# Substitutions in a minibinder against a Coriobacteriales HNH nuclease domain protein

The target was an HNH nuclease domain-containing protein from Coriobacteriales, possibly just one domain of it.

Target sequence: MIVPRYDWELDALLREQRKRNGHDRAFYNSARWRRLRARVLAEFHGESQYELGLEPSRYVPAETVHHVMHVDEYPGWALSEFALDADGNLIRNLIPLSHAAHDIAHGRFGKNVRAQAALTDEMW

Starting 65-residue minibinder: QSDEERAELLVEALFGDASEEEREEIKRRYSPKLAREIFDAVMKSPAKSAEEAVEIVKKVLKKNQ

Backbone model:
């Protein structure tokens, strides 16, 4: 496996865009992101990965591609399928999810403290 | 996955363009406890290049001597 490289130029670019615009819309509308998102969705057959891990497993369409390393905290990982997490583990960074699964993951990664540790231990 | 393998991944991932001396110092001083501190210091800083990130890491390493 090729070791992912943190993109310091992308980091600086996205931080400047957010400072100027107040949001990350330019990134999410970019051709680079849209092409990567489409490729990741195709790789996973358009299926939300959370529900595939349930018992019983469920096939649910993905509506988004989730960044495990949040773009606002780690902009240099924003265009990387793999990343290094804060504990030094190589992880899959871009994960297709349903809207419902994304809300669960966002609550676990967001500023809601109760969900955050459990998500790190649940590899999907 | 040994501490050496984790240090190699961290250095390659974050500091691939740093000098060989700086890369070896980070690898030699690495521990899992420092990985978190290095991430926090570097990723929350205004670093705009690998070189600026290395300078931040050097400060973390000196602080933990």
């Amino acid at each position: 496996m090729i070791v992912p490289r943190y993109d310091w130029e992308l980091d600086a670019l996205l931080r400047e865009q957010r400072k100027r615009n107040g949001h990350d819309r330019a990134f999410y509308n970019s051709a680079r992101w849209r092409r990567l998102r489409a490729r990741v969705l195709a790789e996973f057959h358009g299926e939300s990965q959370y529900e595939l891990g349930l018992e019983p497993s469920r096939y649910v369409p993905a509506e988004t591609v989730h960044h495990v390393m949040h773009v606002d905290e780690y902009p240099g990982w924003a265009l990387s399928e793999f990343a290094l997490d804060a504990d030094g583990n190589l992880i899959r960074n871009l994960i297709p999810l349903s809207h419902a699964a994304h809300d669960i993951a966002h609550g676990r990664f967001g500023k809601n403290v109760r969900a955050q540790a459990a998500l790190t231990d649940e590899m999907w | 996955q040994s501490d050496e393998e984790r240090a190699e991944l961290l250095v390659e991932a974050l500091f691939g363009d740093a000098s060989e001396e700086e890369r070896e110092e980070i690898k030699r001083r690495y521990s899992p406890k420092l990985a978190r501190e290095i991430f926090d210091a570097v990723m929350k800083s205004p670093a705009k290049s690998a070189e600026e990130a290395v300078e931040i890491v050097k400060k973390v390493l000196k602080k933990n001597q």

The site combined the target's N-terminal loop (Val3 to Tyr6), the following helix (Trp8 to Arg15), Tyr74 and a hairpin from Leu84 to Leu90. Nothing was measured: all structures and outcomes came from computational prediction.

## 1. A47W

The binder's loop residue Ala47 grazed target Trp8 and Asp11. The A47W variant showed far poorer predicted binding than the starting design. It had no reliable placement, perhaps because an indole was too bulky there.

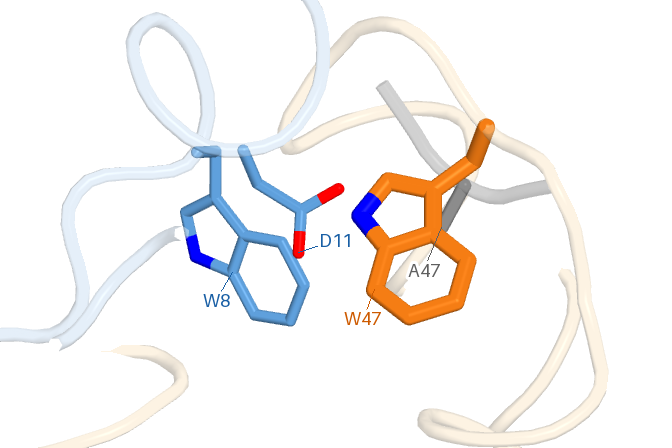
A47W near target Trp8 and Asp11, with old side chains gray, new ones orange and target residues blue. Here and below, any dashes link polar atoms that lie close in one sampled model; the description keeps to bonds found in a majority of the models.

## 2. L10S, L14A, A50G

In the binder, Leu10 brushed target Leu84, and Ala50 brushed target Trp8. Leu14 lay against target Tyr6 and hydrogen-bonded to Trp8 through its backbone. On a quick pass, these substitutions seemed to hurt predicted binding badly. The pose became uncertain, plausibly because all three removed nonpolar surface.

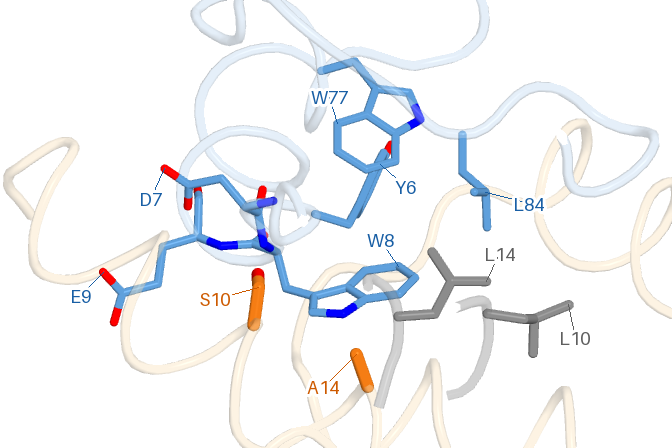
L10S and L14A, overlaid on the earlier pose, near target Tyr6, Trp8 and Leu84.

## 3. A13L, V42E, K48M

Binder Ala13 touched target Leu84 and shared a backbone hydrogen bond with Tyr6, while Val42 met target Trp8 and Lys48 met target Ala12. In the presence of these substitutions, modelled binding appeared greatly diminished. No dependable complex emerged. Crowding at 13 or a carboxylate against the indole could have been responsible.

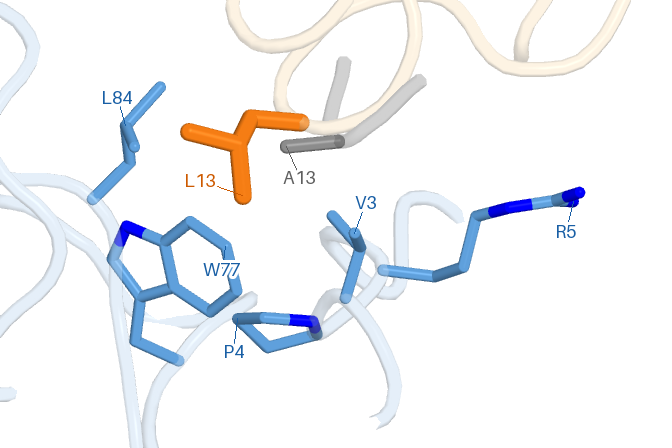
A13L, overlaid on the earlier pose, near target Pro4, Trp77 and Leu84.

## 4. A13W, L14V, M43Y

Binder Ala13 and Leu14 both engaged target Tyr6, while Met43 touched target Tyr6 and Tyr74 and made a backbone hydrogen bond to Arg15. This combination was predicted to be far inferior to the best design so far. Its placement was unreliable, possibly because two new rings overfilled the interface.

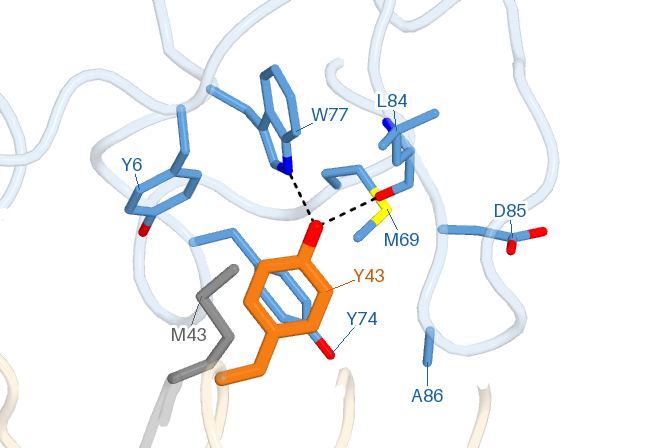
M43Y near target Tyr6, Tyr74 and Trp77.

## 5. R6F, F39E

Binder Arg6 hydrogen-bonded to target Asn89 and the Asp87 backbone, and Phe39 covered target Leu84 to Ala86. With R6F and F39E, predicted binding weakened sharply. The pose was unresolved. Phenylalanine cannot replace arginine's side-chain hydrogen bonds, and glutamate probably suited the acidic hairpin poorly.

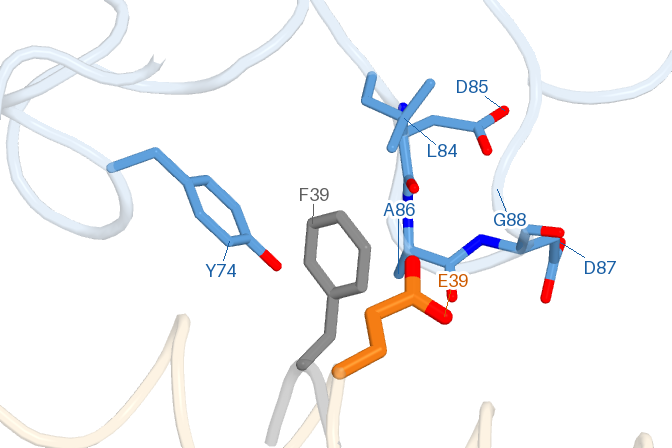
F39E, overlaid on the earlier pose, near target Leu84 to Asp87.

## 6. M43F, S49I

Binder Met43 rested against target Tyr6 and Tyr74, and Ser49 skimmed target Trp8. The variant showed much poorer computed binding. It found no convincing position. As with M43Y, a rigid ring may have fitted worse than methionine, though neither was tested alone.

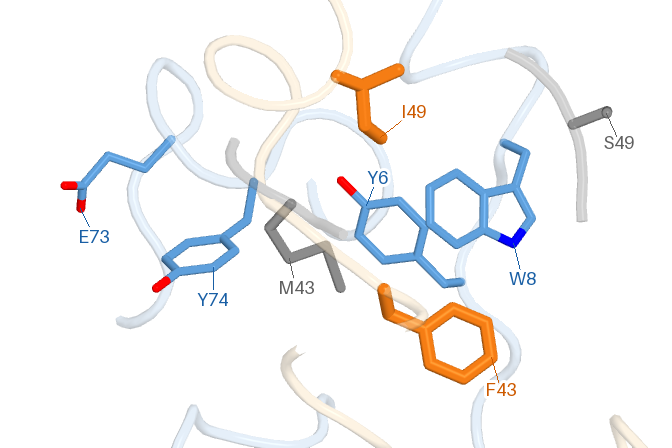
M43F and S49I, overlaid on the earlier pose, near target Tyr6, Trp8 and Tyr74.

## 7. E12R, L14A

Binder Glu12 touched target Val3 and held Arg5 by a salt bridge and a backbone hydrogen bond, while Leu14 covered target Tyr6. This pair seemed very harmful to predicted binding. Docking became uncertain, perhaps because arginine repelled target Arg5 and alanine left Tyr6 uncovered.

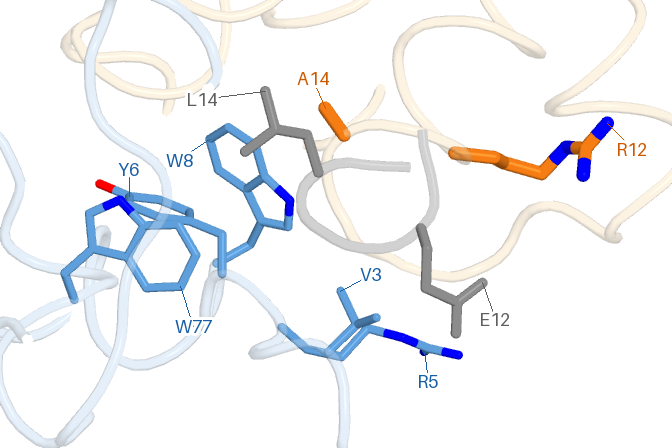
E12R and L14A, overlaid on the earlier pose, near target Arg5 and Tyr6.

## 8. V42L

Val42, in the binder's third helix, sat against target Trp8. In the presence of V42L, predicted binding appeared enhanced, and this became the best design so far. Leucine kept the same partner, but its longer reach probably fitted the indole better.

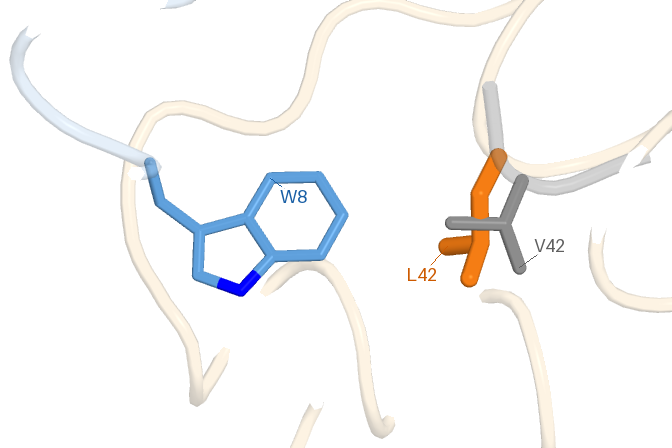
V42L beside target Trp8.

## 9. E12P, A50S

Binder Glu12 paired with target Arg5, and Ala50 lightly touched target Trp8. These substitutions were predicted to leave the binder far inferior to the V42L design. No trustworthy pose remained. Proline removed the charge and may also have distorted the first helix.

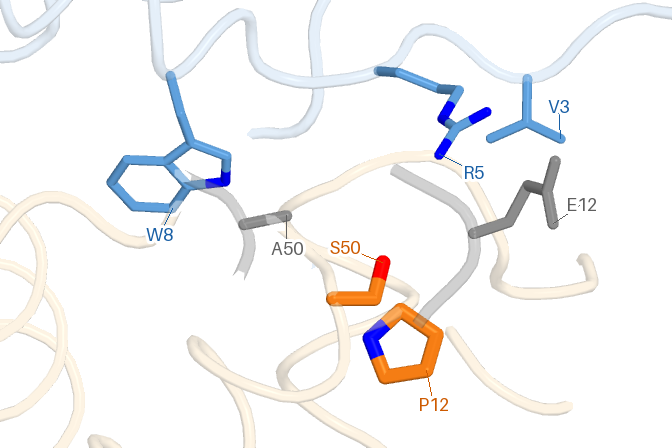
E12P and A50S near target Val3, Arg5 and Trp8.

## 10. L9V, P46G

Binder Leu9 contacted target Val3, Leu84 and Leu90, while Pro46, in a loop, grazed target Arg15. With L9V and P46G, predicted binding improved greatly, and both were carried forward.

Val9 kept Val3 and Leu90, and Gly46 made no lasting contact. Binder Leu10 now pressed against target Leu84, Ala35 reached target Asp87, and Arg36 gained a backbone hydrogen bond with target Ala86, although Leu14 lost side-chain contact with target Trp8. A smaller residue or a looser loop may have let the binder settle against the hairpin.

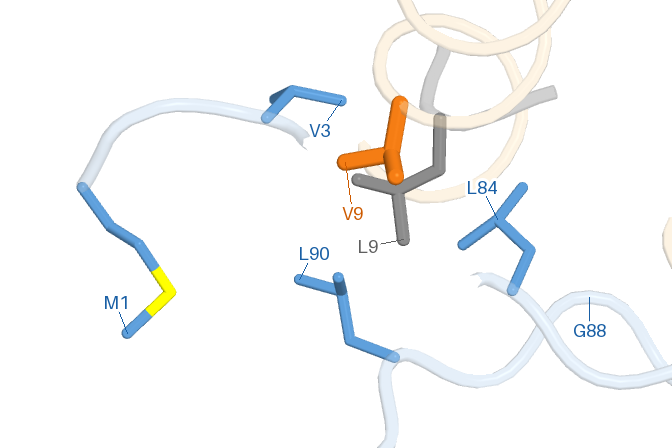
L9V near target Val3, Leu84 and Leu90.

## 11. A13M

Binder Ala13 sat against target Leu84, its backbone bonded to target Tyr6. The A13M variant showed far poorer predicted binding. It could not be placed reliably, suggesting little room for a long side chain where the backbones met.

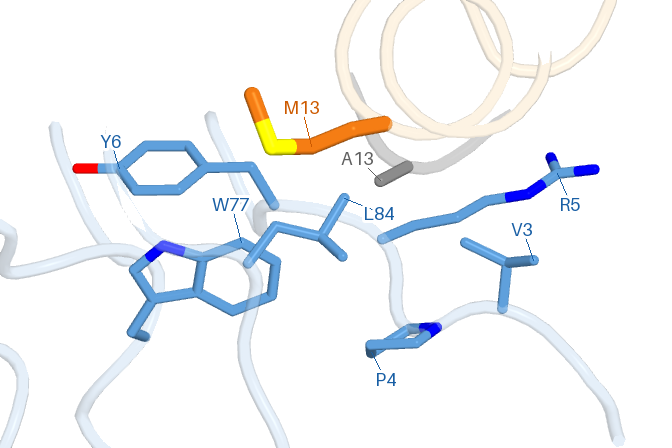
A13M near target Tyr6, Trp77 and Leu84.

## 12. E12I, A13Q, F39M

Binder Glu12 and Ala13 gripped the target's N-terminal loop, and Phe39 spanned target Tyr74 and Leu84 to Ala86. Together, the substitutions seemed to hurt modelled binding severely. The arrangement was indeterminate. The lost charge, added bulk and missing ring were all plausible causes.

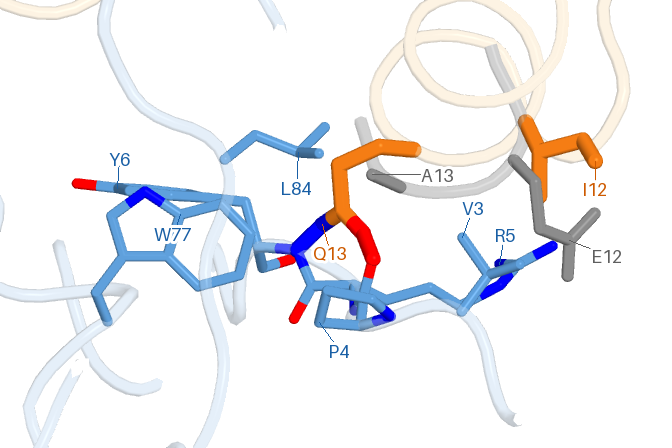
E12I and A13Q near target Arg5, Tyr6 and Leu84.

## 13. R29G, S49N, A50V

Binder Arg29, in the second helix, had no persistent target contact, while Ser49 and Ala50 only brushed target Trp8. With these substitutions present, predicted binding appeared enhanced, and all three were kept. Gly29 stayed clear and Asn49 remained marginal, but Val50 rested properly against Trp8. That extra nonpolar contact was the likeliest explanation, though it was not isolated.

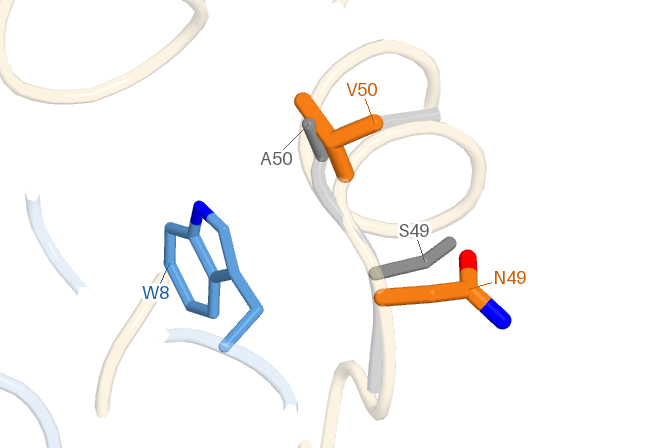
S49N and A50V beside target Trp8.

## 14. L14K

Binder Leu14 lay against target Tyr6, with a backbone hydrogen bond to Trp8. L14K was predicted to make the binder far inferior to the best design so far. No credible pose was found. Poor results with alanine and valine in combinations also suggested that this aromatic patch favored leucine's size and nonpolar shape.

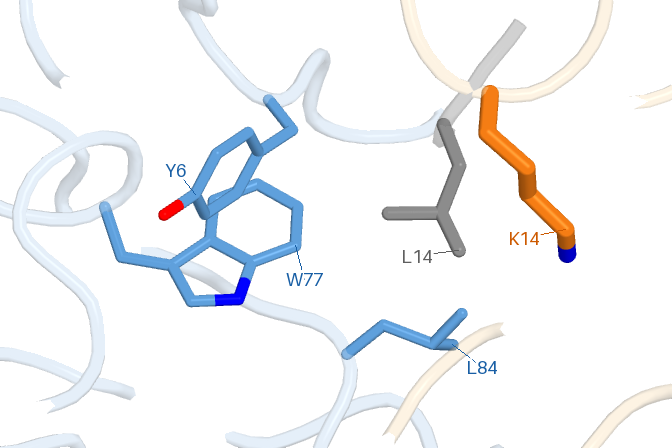
L14K, overlaid on the earlier pose, near target Tyr6, Trp77 and Leu84.

## 15. L42F

Binder Leu42 leaned on target Trp8. With L42F, predicted binding weakened. Phenylalanine still met Trp8, but neighboring Met43 lost target Tyr6 and Trp8 and touched Glu73 instead. The ring apparently displaced its neighbor, making leucine the better fit between small valine and bulky phenylalanine.

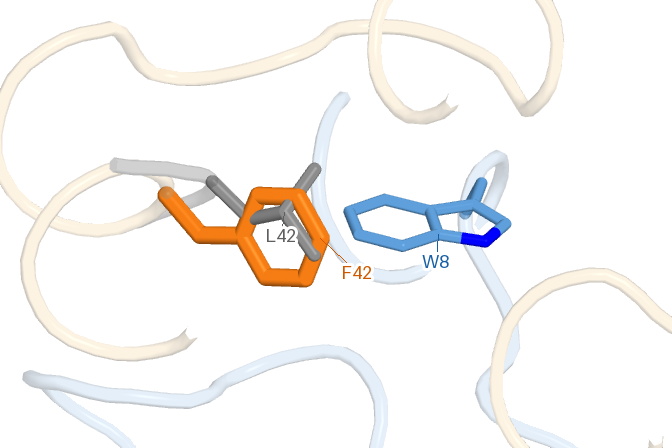
L42F beside target Trp8.

## 16. E12I, L14M, V50P

Binder Glu12, Leu14 and Val50 engaged target Arg5, Tyr6 and Trp8, respectively. The variant showed much poorer predicted binding. Its position was doubtful, and since each substitution altered a different contact, none could be singled out.

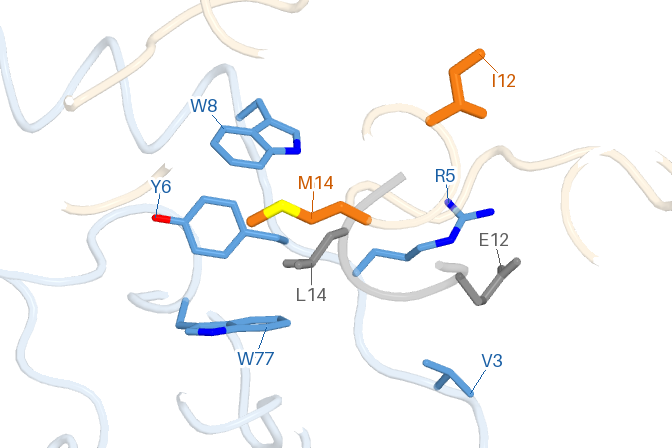
E12I and L14M, overlaid on the earlier pose, near target Arg5, Tyr6 and Trp8.

## 17. A13N

Binder Ala13 faced target Leu84 beside its backbone link to Tyr6. A13N seemed to hurt predicted binding considerably. Asparagine retained both interactions and added target Pro4 and Trp77, while binder Glu12 lost target Val3. As with methionine, the space was probably too tight, and burying a polar amide may have added to the cost.

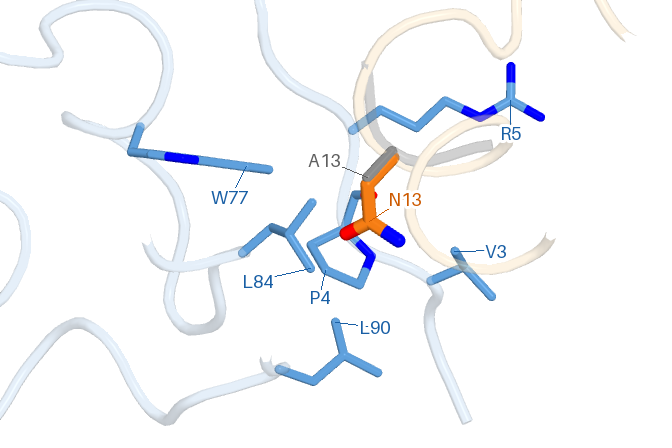
A13N near target Pro4, Trp77 and Leu84.

## 18. V9M, L42F, K48H

Binder Val9 touched target Leu90, Leu42 touched target Trp8, and Lys48 touched target Ala12. In the presence of these substitutions, computed binding appeared greatly diminished. Phe42 and His48 kept their partners, and Met9 added target Val3 and Leu84. However, binder Leu10 lost Leu84 and Met43 lost Trp8, suggesting that the larger residues crowded out their neighbors.

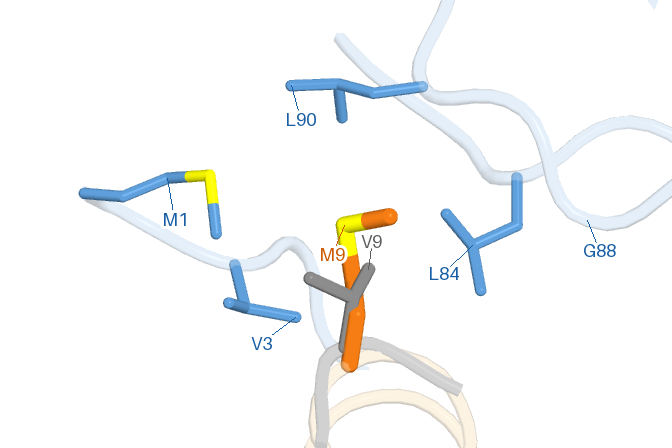
V9M near target Val3, Leu84 and Leu90.

## 19. R6I, E12R, D17N

Binder Arg6 hydrogen-bonded to the target hairpin, while Glu12 and Asp17 formed salt bridges with target Arg5. This set was predicted to be far inferior to the best design so far. The complex was poorly defined, plausibly because polar anchors to both the hairpin and Arg5 disappeared together.

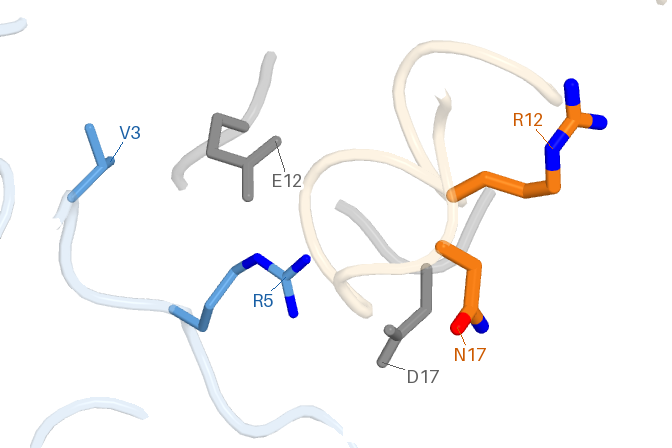
E12R and D17N, overlaid on the earlier pose, near target Val3 and Arg5.

## What the predictions favor

The best design overall was variant 13, carrying L9V, R29G, V42L, P46G, S49N and A50V. Its interface was confidently modelled, and its predicted binding was far better than the starting design's.

Final sequence: QSDEERAEVLVEALFGDASEEEREEIKRGYSPKLAREIFDALMKSGAKNVEEAVEIVKKVLKKNQ

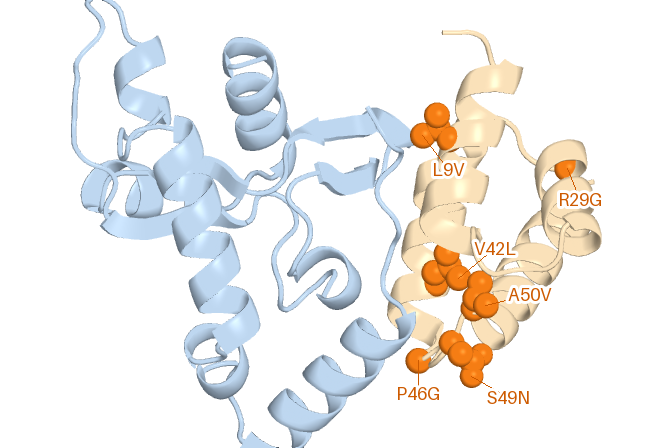
The final complex, with the target pale blue, the binder pale orange and side chains differing from the start as orange spheres.

Along the target's N-terminal loop, the predictions favored binder Ala13 and Leu14 beside Tyr6, with acidic Glu12 and Asp17 facing Arg5. Around target Trp8, they favored moderately sized nonpolar residues: Leu42, Met43 and probably Val50, with small Ala47 and Ala53 alongside.

At the target hairpin, the preferred binder offered compact Val9, Leu10 and aromatic Phe39 for nonpolar contact, plus Arg6 for hydrogen bonds and Arg36 for a salt bridge to target Asp87. Evidence for positions 6, 9, 10, 12, 17, 39, 43 and 50 came only from combined substitutions, and Arg36 was never varied.

The clearest things to avoid were anything larger than alanine at 13, lysine at 14, phenylalanine at 42 and tryptophan at 47. Extra contacts from a bigger side chain did not improve predicted binding when its neighbors lost theirs.